# Designing a minibinder for acireductone dioxygenase

A phenylalanine in a loop, beside a β-strand that is open to backbone pairing, marks this site on acireductone dioxygenase from flowering plants (Mesangiospermae). All structures and binding effects here are computed, not measured, and may be mistaken.

Target sequence: MEAWYMDESIEDHRLPHHLEPKVFVSSDQLKELGVLSWQLKEEEDEVNEDLKNFCAAKGYTQQVVIEVSPEKLPNYEINVKKFFKEHLHDKEETHYIAEGSGYFDVRDKRDCWIRIATKKGCIIALPAGIYHRFSLDRTNYIKAVRLFSVGEPFLTAYERPNEDLRVRKEYVEALMKKAHVDGHEAEAL

Starting binder, 63 residues: GFFKIYLEWKEDEDGNEYVAFIIYYENDDGNKYKKKGSVYIEDDDYSELFREIRKSKEELEKQ

Computed backbone of the complex, before any changes:
């Protein structure tokens, strides 16, 4: 799984959109934003022992499987634009990539887009309150499995701006407090 | 128990959009069950789909 800062081009959002030269973002930098990732062995997800163990450890008792491709999704052009609308959720969102690949874009502390390229075997977890969007890449196919414990198959999408939501305020506060503790508060104590 | 839910967006012959679902359930004893269904979607309203999935999960848990 790789991540990079995006350029400002408005051309085809399924292109990589990296800077020249490419500016990589590490998993530790993503973790500072509350974005977590794992790489499982590349096995069938329905019989994948590593996925079973991951879900058991996290208490994820439900999975929702969605395939996205021109052949599998009616009104494809409308729906892929919908996925690319910047939004947040009021709960964490964890996806396992069972097949194919895709981009999860997230905002950093400076409000810059980071593009996260996921592929088969990746697990990505987005925190509640982070602004993000999803894009297919030029392969035009992903089979994604949402991992969760309770609630409905789909999370409510709150399109930006939604700065008055409690979950958004809490995310921003935690983000700024973590930066303070890592650089200052922890040394004072 | 454990649920795995497959969703597939489809259109009927008249162009009406619906979602077909398959729910797989494994209870704590390792016994496996499944239930299929479909629900029409109008104006991006998924409320009925969520209700049918909840109802189906309750039925599967009673096994």
């Amino acid at each position: 799984m790789e991540a990079w800062y995006m350029d400002e081009s408005i051309e085809d959002h399924r292109l990589p959109h990296h800077l020249e030269p490419k500016v990589f973002v590490s998993s530790d930098q993503l973790k500072e934003l509350g974005v977590l990732s794992w790489q499982l062995k590349e096995e069938e997800d329905e019989v994948n022992e590593d996925l079973k163990n991951f879900c058991a450890a996290k208490g994820y008792t439900q999975q929702v499987v969605i395939e996205v491709s021109p052949e599998k999704l009616p009104n494809y052009e409308i729906n892929v634009k919908k996925f690319f609308k910047e939004h947040l959720h009021d709960k964490e969102e964890t996806h396992y990539i069972a097949e194919g690949s895709g981009y999860f874009d997230v905002r950093d502390k400076r409000d810059c887009w980071i593009r996260i390229a996921t592929k088969k075997g990746c697990i990505i977890a987005l925190p509640a309150g982070i602004y993000h969007r999803f894009s297919l890449d030029r392969t035009n196919y992903i089979k994604a499995v949402r991992l969760f414990s309770v609630g409905e198959p789909f999370l409510t999408a709150y399109e930006r701006p939604n700065e008055d939501l409690r979950v958004r305020k809490e995310y921003v506060e935690a983000l700024m407090k973590k930066a303070h503790v890592d650089g200052h508060e922890a040394e004072a104590l | 128990g454990f649920f795995k839910i497959y969703l597939e967006w489809k259109e009927d012959e008249d162009g009406n959009e619906y979602v077909a679902f398959i729910i797989y359930y494994e209870n704590d004893d390792g016994n496996k069950y499944k239930k299929k269904g479909s629900v029409y979607i109008e104006d991006d309203d998924y409320s009925e789909l969520f209700r049918e999935i909840r109802k189906s999960k309750e039925e599967l848990e009673k096994q």

The binder's first strand runs along the target's strand, with binder F3, I5 and L7 making backbone hydrogen bonds to target T61, Q63 and V65. Further along, binder W9 lies against target I66, L73, P74 and the loop phenylalanine, F154. The binder's helix covers target E152, P153 and F154. Each mutant is made from the best design so far and compared with it.

## Mutant 1: E17D and F50W

With E17D in the second strand and F50W in the helix, predicted affinity decreases. Binder E17 only grazes target P74, whereas D17 hydrogen-bonds to target N75. W50 keeps the phenylalanine's contacts with target P153 and F154 but loses E152. Binder E11 also comes away from target P74, and binder Y46 from target F154. These losses may outweigh the new bond, and the starting design stays.

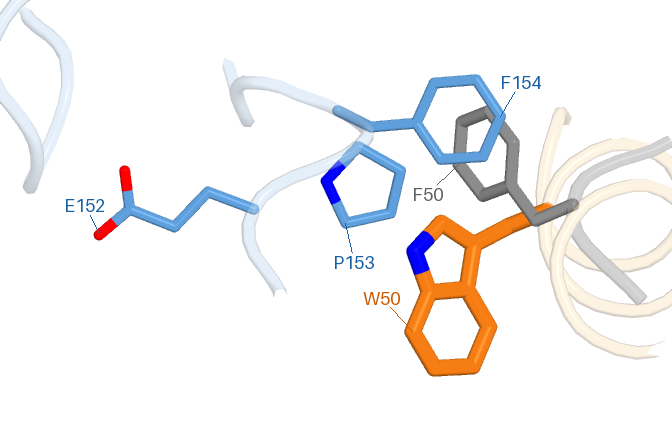
F50W beside target E152, P153 and F154, with the old side chain gray, the new one orange and target residues blue. The close-ups each come from a single predicted structure, whose polar contacts are dashed; the description keeps to bonds found in a majority of the models.

## Mutant 2: K10L and K57I

K10L and K57I are predicted to destabilize the complex severely. Binder K10, in the first strand, originally brushes target P74, while K57 in the helix hydrogen-bonds to target Q62. An isoleucine side chain cannot make that bond, which may matter, but the mutant has no reliable placement on the target to inspect.

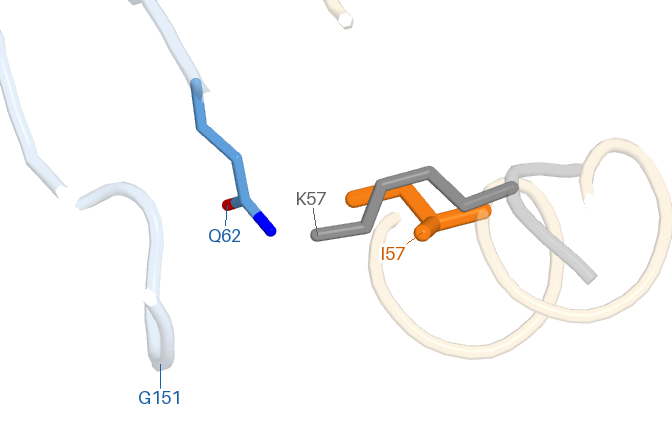
K57I with target Q62 and G151.

## Mutant 3: G1N and F2L

Predicted binding is greatly reduced by G1N and F2L at the binder's N-terminus. Beforehand, G1 scarcely reaches target T61, and the F2 ring rests on target T61 and Q63. Leucine may cover this stretch of strand less well than a flat ring, although the mutant's own contacts are uncertain.

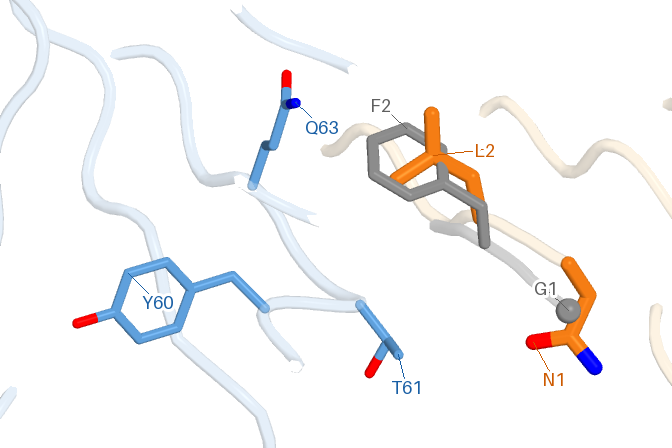
F2L and G1N near target Y60, T61 and Q63.

## Mutant 4: G1H and F50L

Combining G1H with F50L sharply decreases predicted affinity. Like the glycine, H1 only skims target T61. L50 holds on to target P153 and F154 but loses E152, and neighbouring binder L49 now meets target F154. These modest shifts do not explain so large a drop.

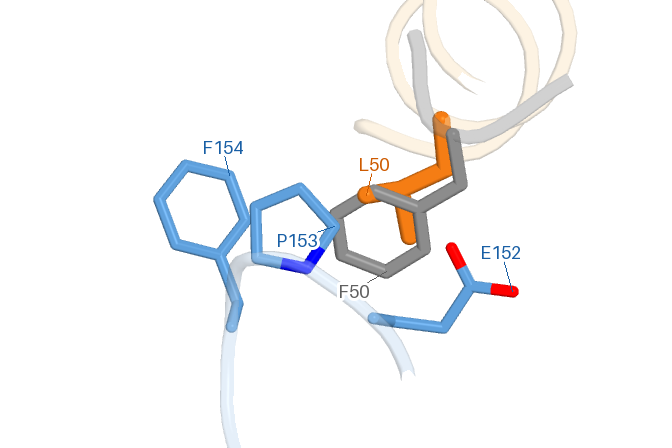
F50L alongside target E152, P153 and F154.

## Mutant 5: F2D and L7F

The first-strand substitutions F2D and L7F greatly reduce predicted binding. Aspartate puts a short, charged group where a ring covered target T61 and Q63. Binder L7 normally fits against target V64 and F154 while its backbone pairs with V65, so a bulkier side chain could strain the pairing. No dependable bound arrangement emerges, and either substitution could be responsible.

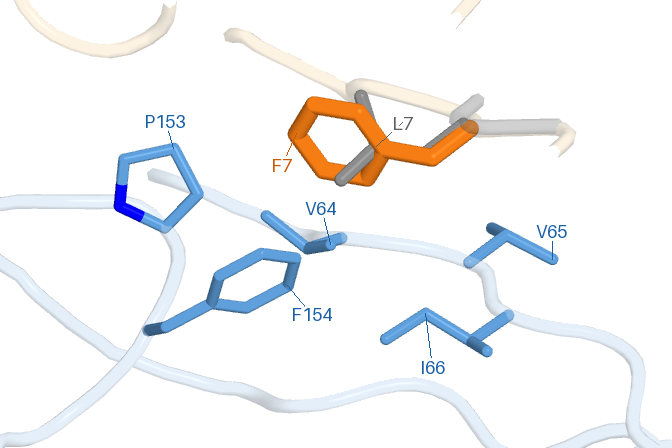
L7F, laid onto the earlier design's pose, with target V64, V65, I66, P153 and F154.

## Mutant 6: F3S and F50Y

A large decrease in predicted affinity follows F3S and F50Y. Serine removes the ring that lies on target Q62, while tyrosine adds a hydroxyl to the ring facing target E152, P153 and F154. Lost packing and the cost of burying a polar group are both plausible causes, but how this mutant sits is unresolved.

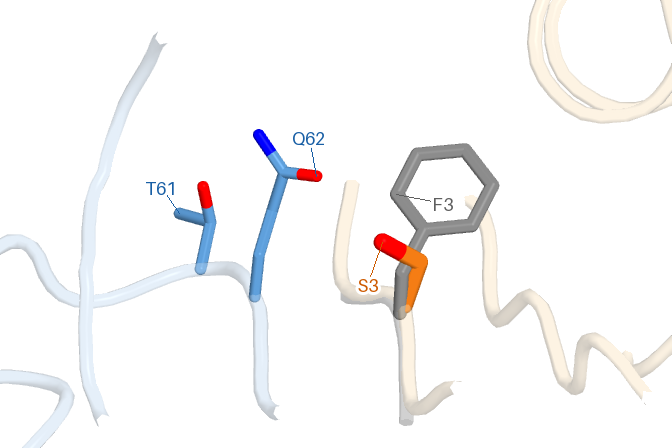
F3S next to target T61 and Q62.

## Mutant 7: F3L and E11Q

F3L with E11Q is predicted to destabilize the complex strongly. The substitutions lie toward opposite ends of the first strand, where F3 contacts target Q62 and E11 contacts target P74. Leucine stays hydrophobic and glutamine keeps roughly the size of glutamate, yet the binder can no longer be placed reliably. Hydrophobicity alone may be insufficient at position 3.

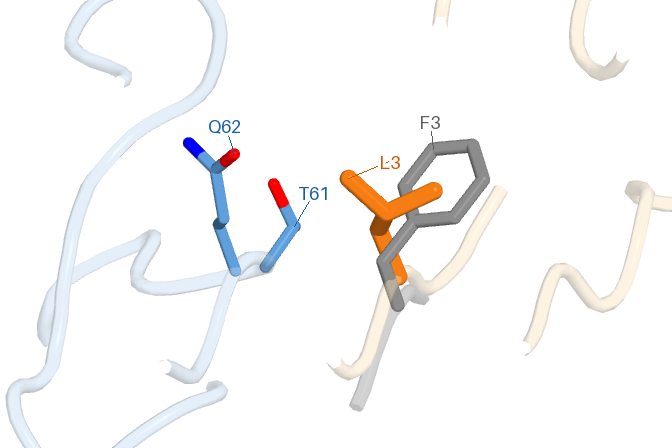
F3L with target T61 and Q62.

## Mutant 8: F3L and I5V

When F3L is paired with I5V, predicted binding is greatly reduced. Binder I5 ordinarily pairs with the backbone of target Q63 and V65 and leans on V64. Valine suits β-strands but is a carbon smaller. Trimming neighbouring side chains on one face of the strand may leave the pairing poorly supported, though the modelled complex is too uncertain to show this.

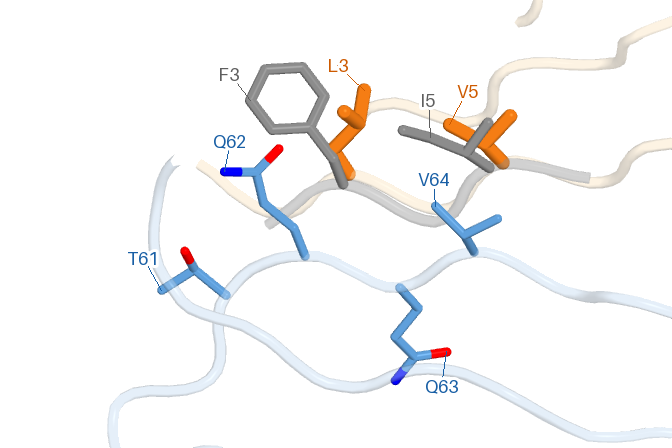
I5V and F3L along target T61, Q62, Q63 and V64.

## Mutant 9: I5W and E11H

Predicted affinity decreases steeply with I5W and E11H. Tryptophan puts a large ring system where isoleucine met target V64, and histidine replaces the glutamate against target P74. The new contacts cannot be assigned. Together with mutant 8, this suggests a narrow size preference at position 5, although neither substitution is tested alone.

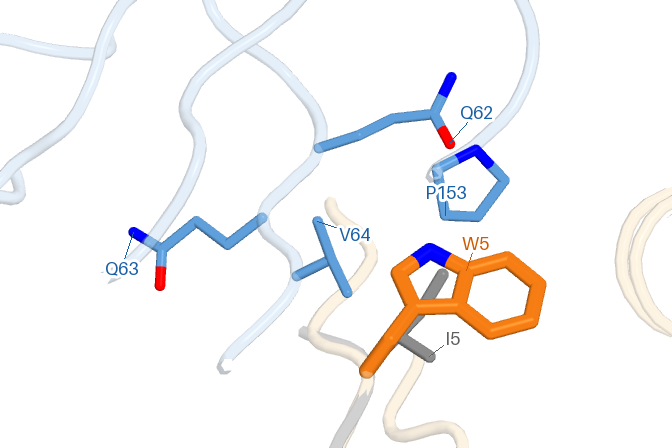
I5W among target Q62, Q63, V64 and P153.

## Mutant 10: F2H and K4N

Introducing F2H and K4N is expected to destabilize the complex considerably. In the starting design, F2 and K4 together cover target T61, Q63 and V65. Histidine is more polar than phenylalanine, and asparagine lacks lysine's long aliphatic stem and is a poor strand former. Both could weaken this face, but there is no trustworthy bound model to confirm it.

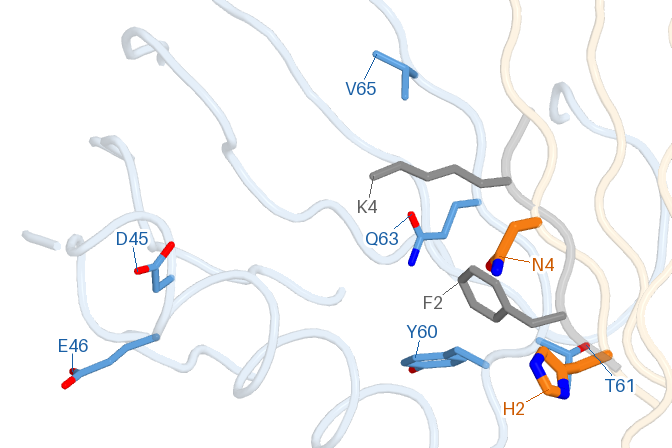
K4N and F2H with target D45, E46, Y60, T61, Q63 and V65.

## Mutant 11: F3N and E8D

F3N and E8D leave predicted binding much reduced. Binder E8 has only a glancing contact with target K72, whereas F3 pairs with target T61 and Q63 and covers Q62. The mutant's position is unclear, but losing the ring seems the likelier cause, since every mutant lacking F3 fares similarly. The starting design is still the best so far.

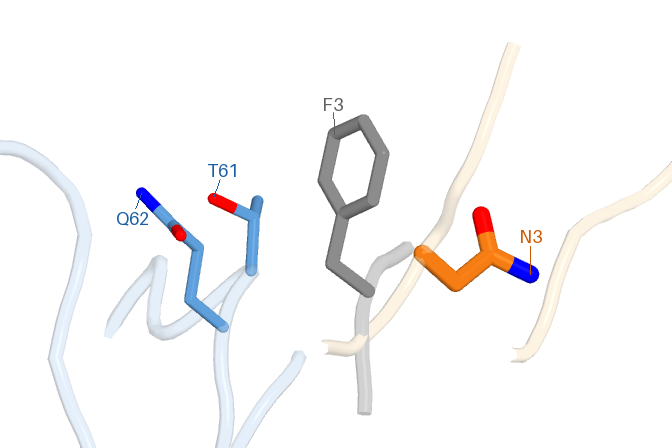
F3N, laid onto the earlier design's pose, beside target T61 and Q62.

## Mutant 12: E13K and F50A

With E13K in a loop and F50A in the helix, predicted affinity increases greatly. Binder position 13 has no lasting target contact before or after. A50 gives up the ring's packing on the target loop and only brushes E152. Meanwhile, binder L49 settles on target F154, and binder E17 gains a hydrogen bond to target N75.

Alanine may let the helix seat itself in a way that phenylalanine, tryptophan, leucine and tyrosine do not. However, the L49 contact also appears in mutant 4, so it cannot explain the gain alone, and the charge reversal at position 13 may contribute. Both substitutions are carried forward.

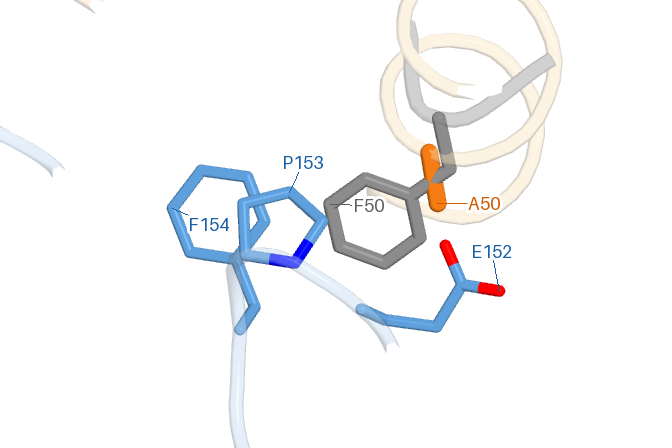
F50A facing target E152, P153 and F154.

## Mutant 13: D44G and Y46F

Adding D44G and Y46F reduces predicted binding. Binder D44, in a loop, lies against target K82 and forms a salt bridge with it, and glycine does neither. In the helix, Y46 touches target F154, while F46 finds no steady partner. Binder W9 loses target F154 as well. The missing charge pair probably contributes, and neither substitution is kept.

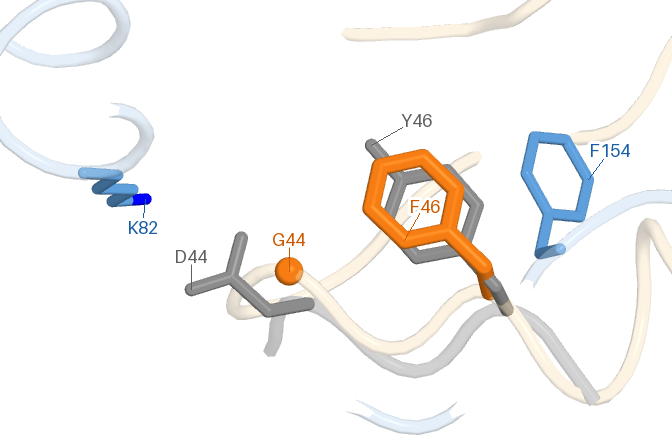
D44G and Y46F with target K82 and F154.

## Mutant 14: E8F and W9F

E8F and W9F, adjacent in the first strand, are predicted to stabilize the complex. Position 8 makes no persistent target contact with either side chain. F9 retains the packing on target I66, L73 and P74 but does not reach F154, which also loses its contact with binder Y46.

The contacts offer no clear explanation. A phenyl ring may fit this nonpolar patch better than an indole, or F8 may favor the strand conformation. The pair joins E13K and F50A in the best design so far.

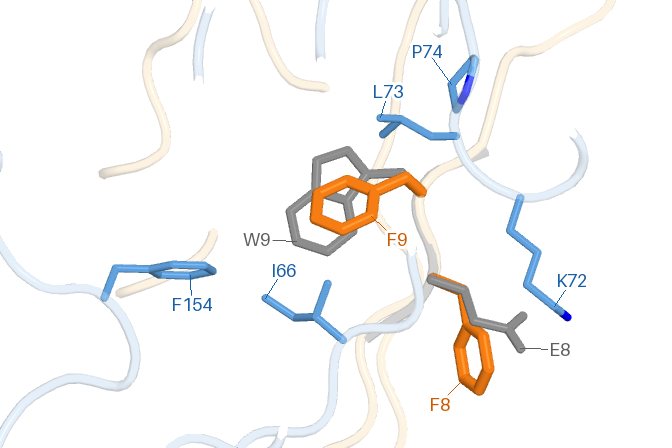
W9F and E8F near target I66, K72, L73, P74 and F154.

## Mutant 15: Y6F and F9Y

Predicted affinity decreases on making Y6F and F9Y. Binder position 6 still rests on target V65, and position 9 on target I66, L73 and P74, so the contacts leave the decrease unexplained. A hydroxyl may be unwelcome in the nonpolar patch, or the one removed from Y6 may be useful. Both substitutions are dropped.

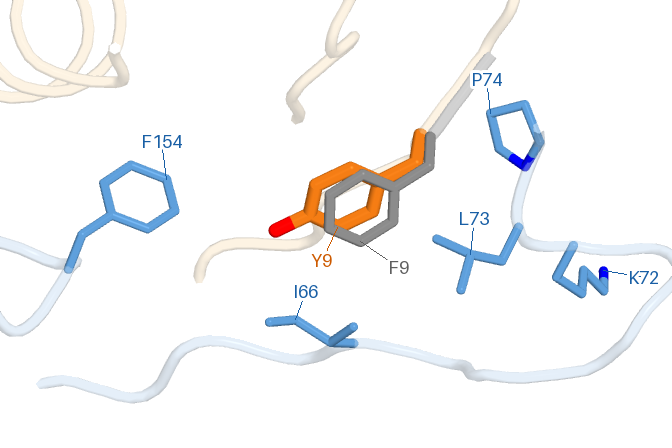
F9Y beside target I66, K72, L73, P74 and F154.

## Mutant 16: F9M and K10L

With F9M and K10L, predicted binding is greatly reduced. M9 reaches target L73 and P74 but loses I66, while L10, like the lysine, just grazes P74. Binder E17 loses a hydrogen bond to target N79, although binder Y46 regains target F154. Flexible methionine may fill the patch less well than a ring, but K10L also features in mutant 2 and could share the blame.

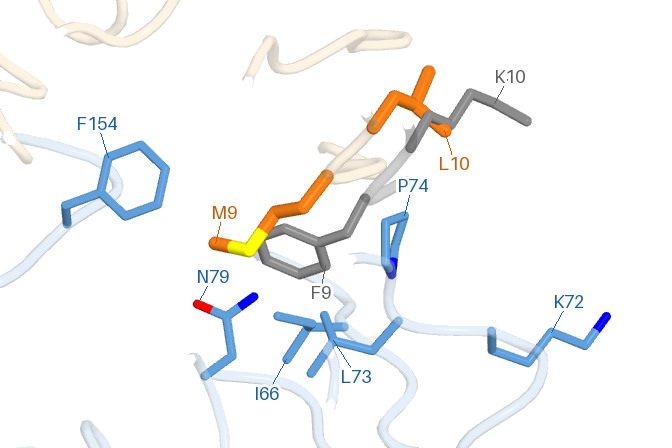
F9M and K10L with target I66, K72, L73, P74, N79 and F154.

## The overall best design

Mutant 14 is the best design, carrying E8F, W9F, E13K and F50A. Its predicted binding is greatly improved over the start, and its interface is modelled with confidence.

Final sequence: GFFKIYLFFKEDKDGNEYVAFIIYYENDDGNKYKKKGSVYIEDDDYSELAREIRKSKEELEKQ

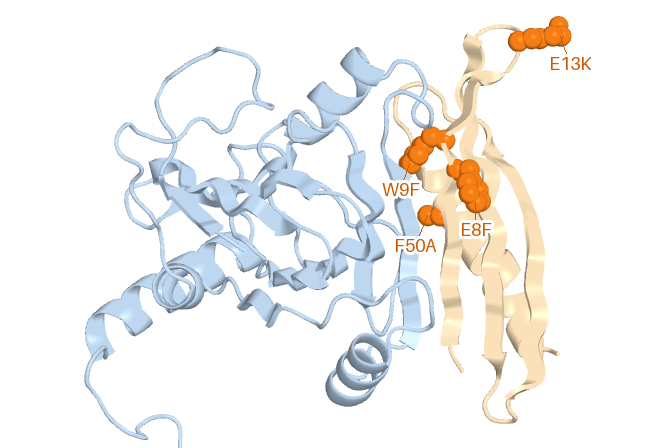
The whole final complex, with the target pale blue, the binder pale orange and side chains that differ from the start as orange spheres.

## What this target wants from a binder

The predictions favor a binder strand paired with target T61, Q63 and V65. On one face, an aromatic F3 covers target Q62, and aliphatic I5 and L7 meet target V64, with L7 also reaching I66 and F154. On the other, binder F2 covers target T61, while K4 and Y6 lie on target V65. Phenylalanine is the favored residue at binder position 9, against target I66, L73 and P74.

In the helix, the favored arrangement is a small residue at position 50, with hydrophobic L49 and I53 covering target F154 and P153. Polar side chains complete the interface: binder D44 and R54 form salt bridges with target K82 and E152, and hydrogen bonds link binder K57 to target Q62, binder E11 to target N75, and binder E17 to target N75 and N79.

The predictions disfavor replacing binder F2 or F3, resizing I5 or L7, bulk at position 50, tyrosine or methionine at position 9, and removing the polar groups of D44 or K57. Because all substitutions come in pairs, each of these single-position preferences remains an inference.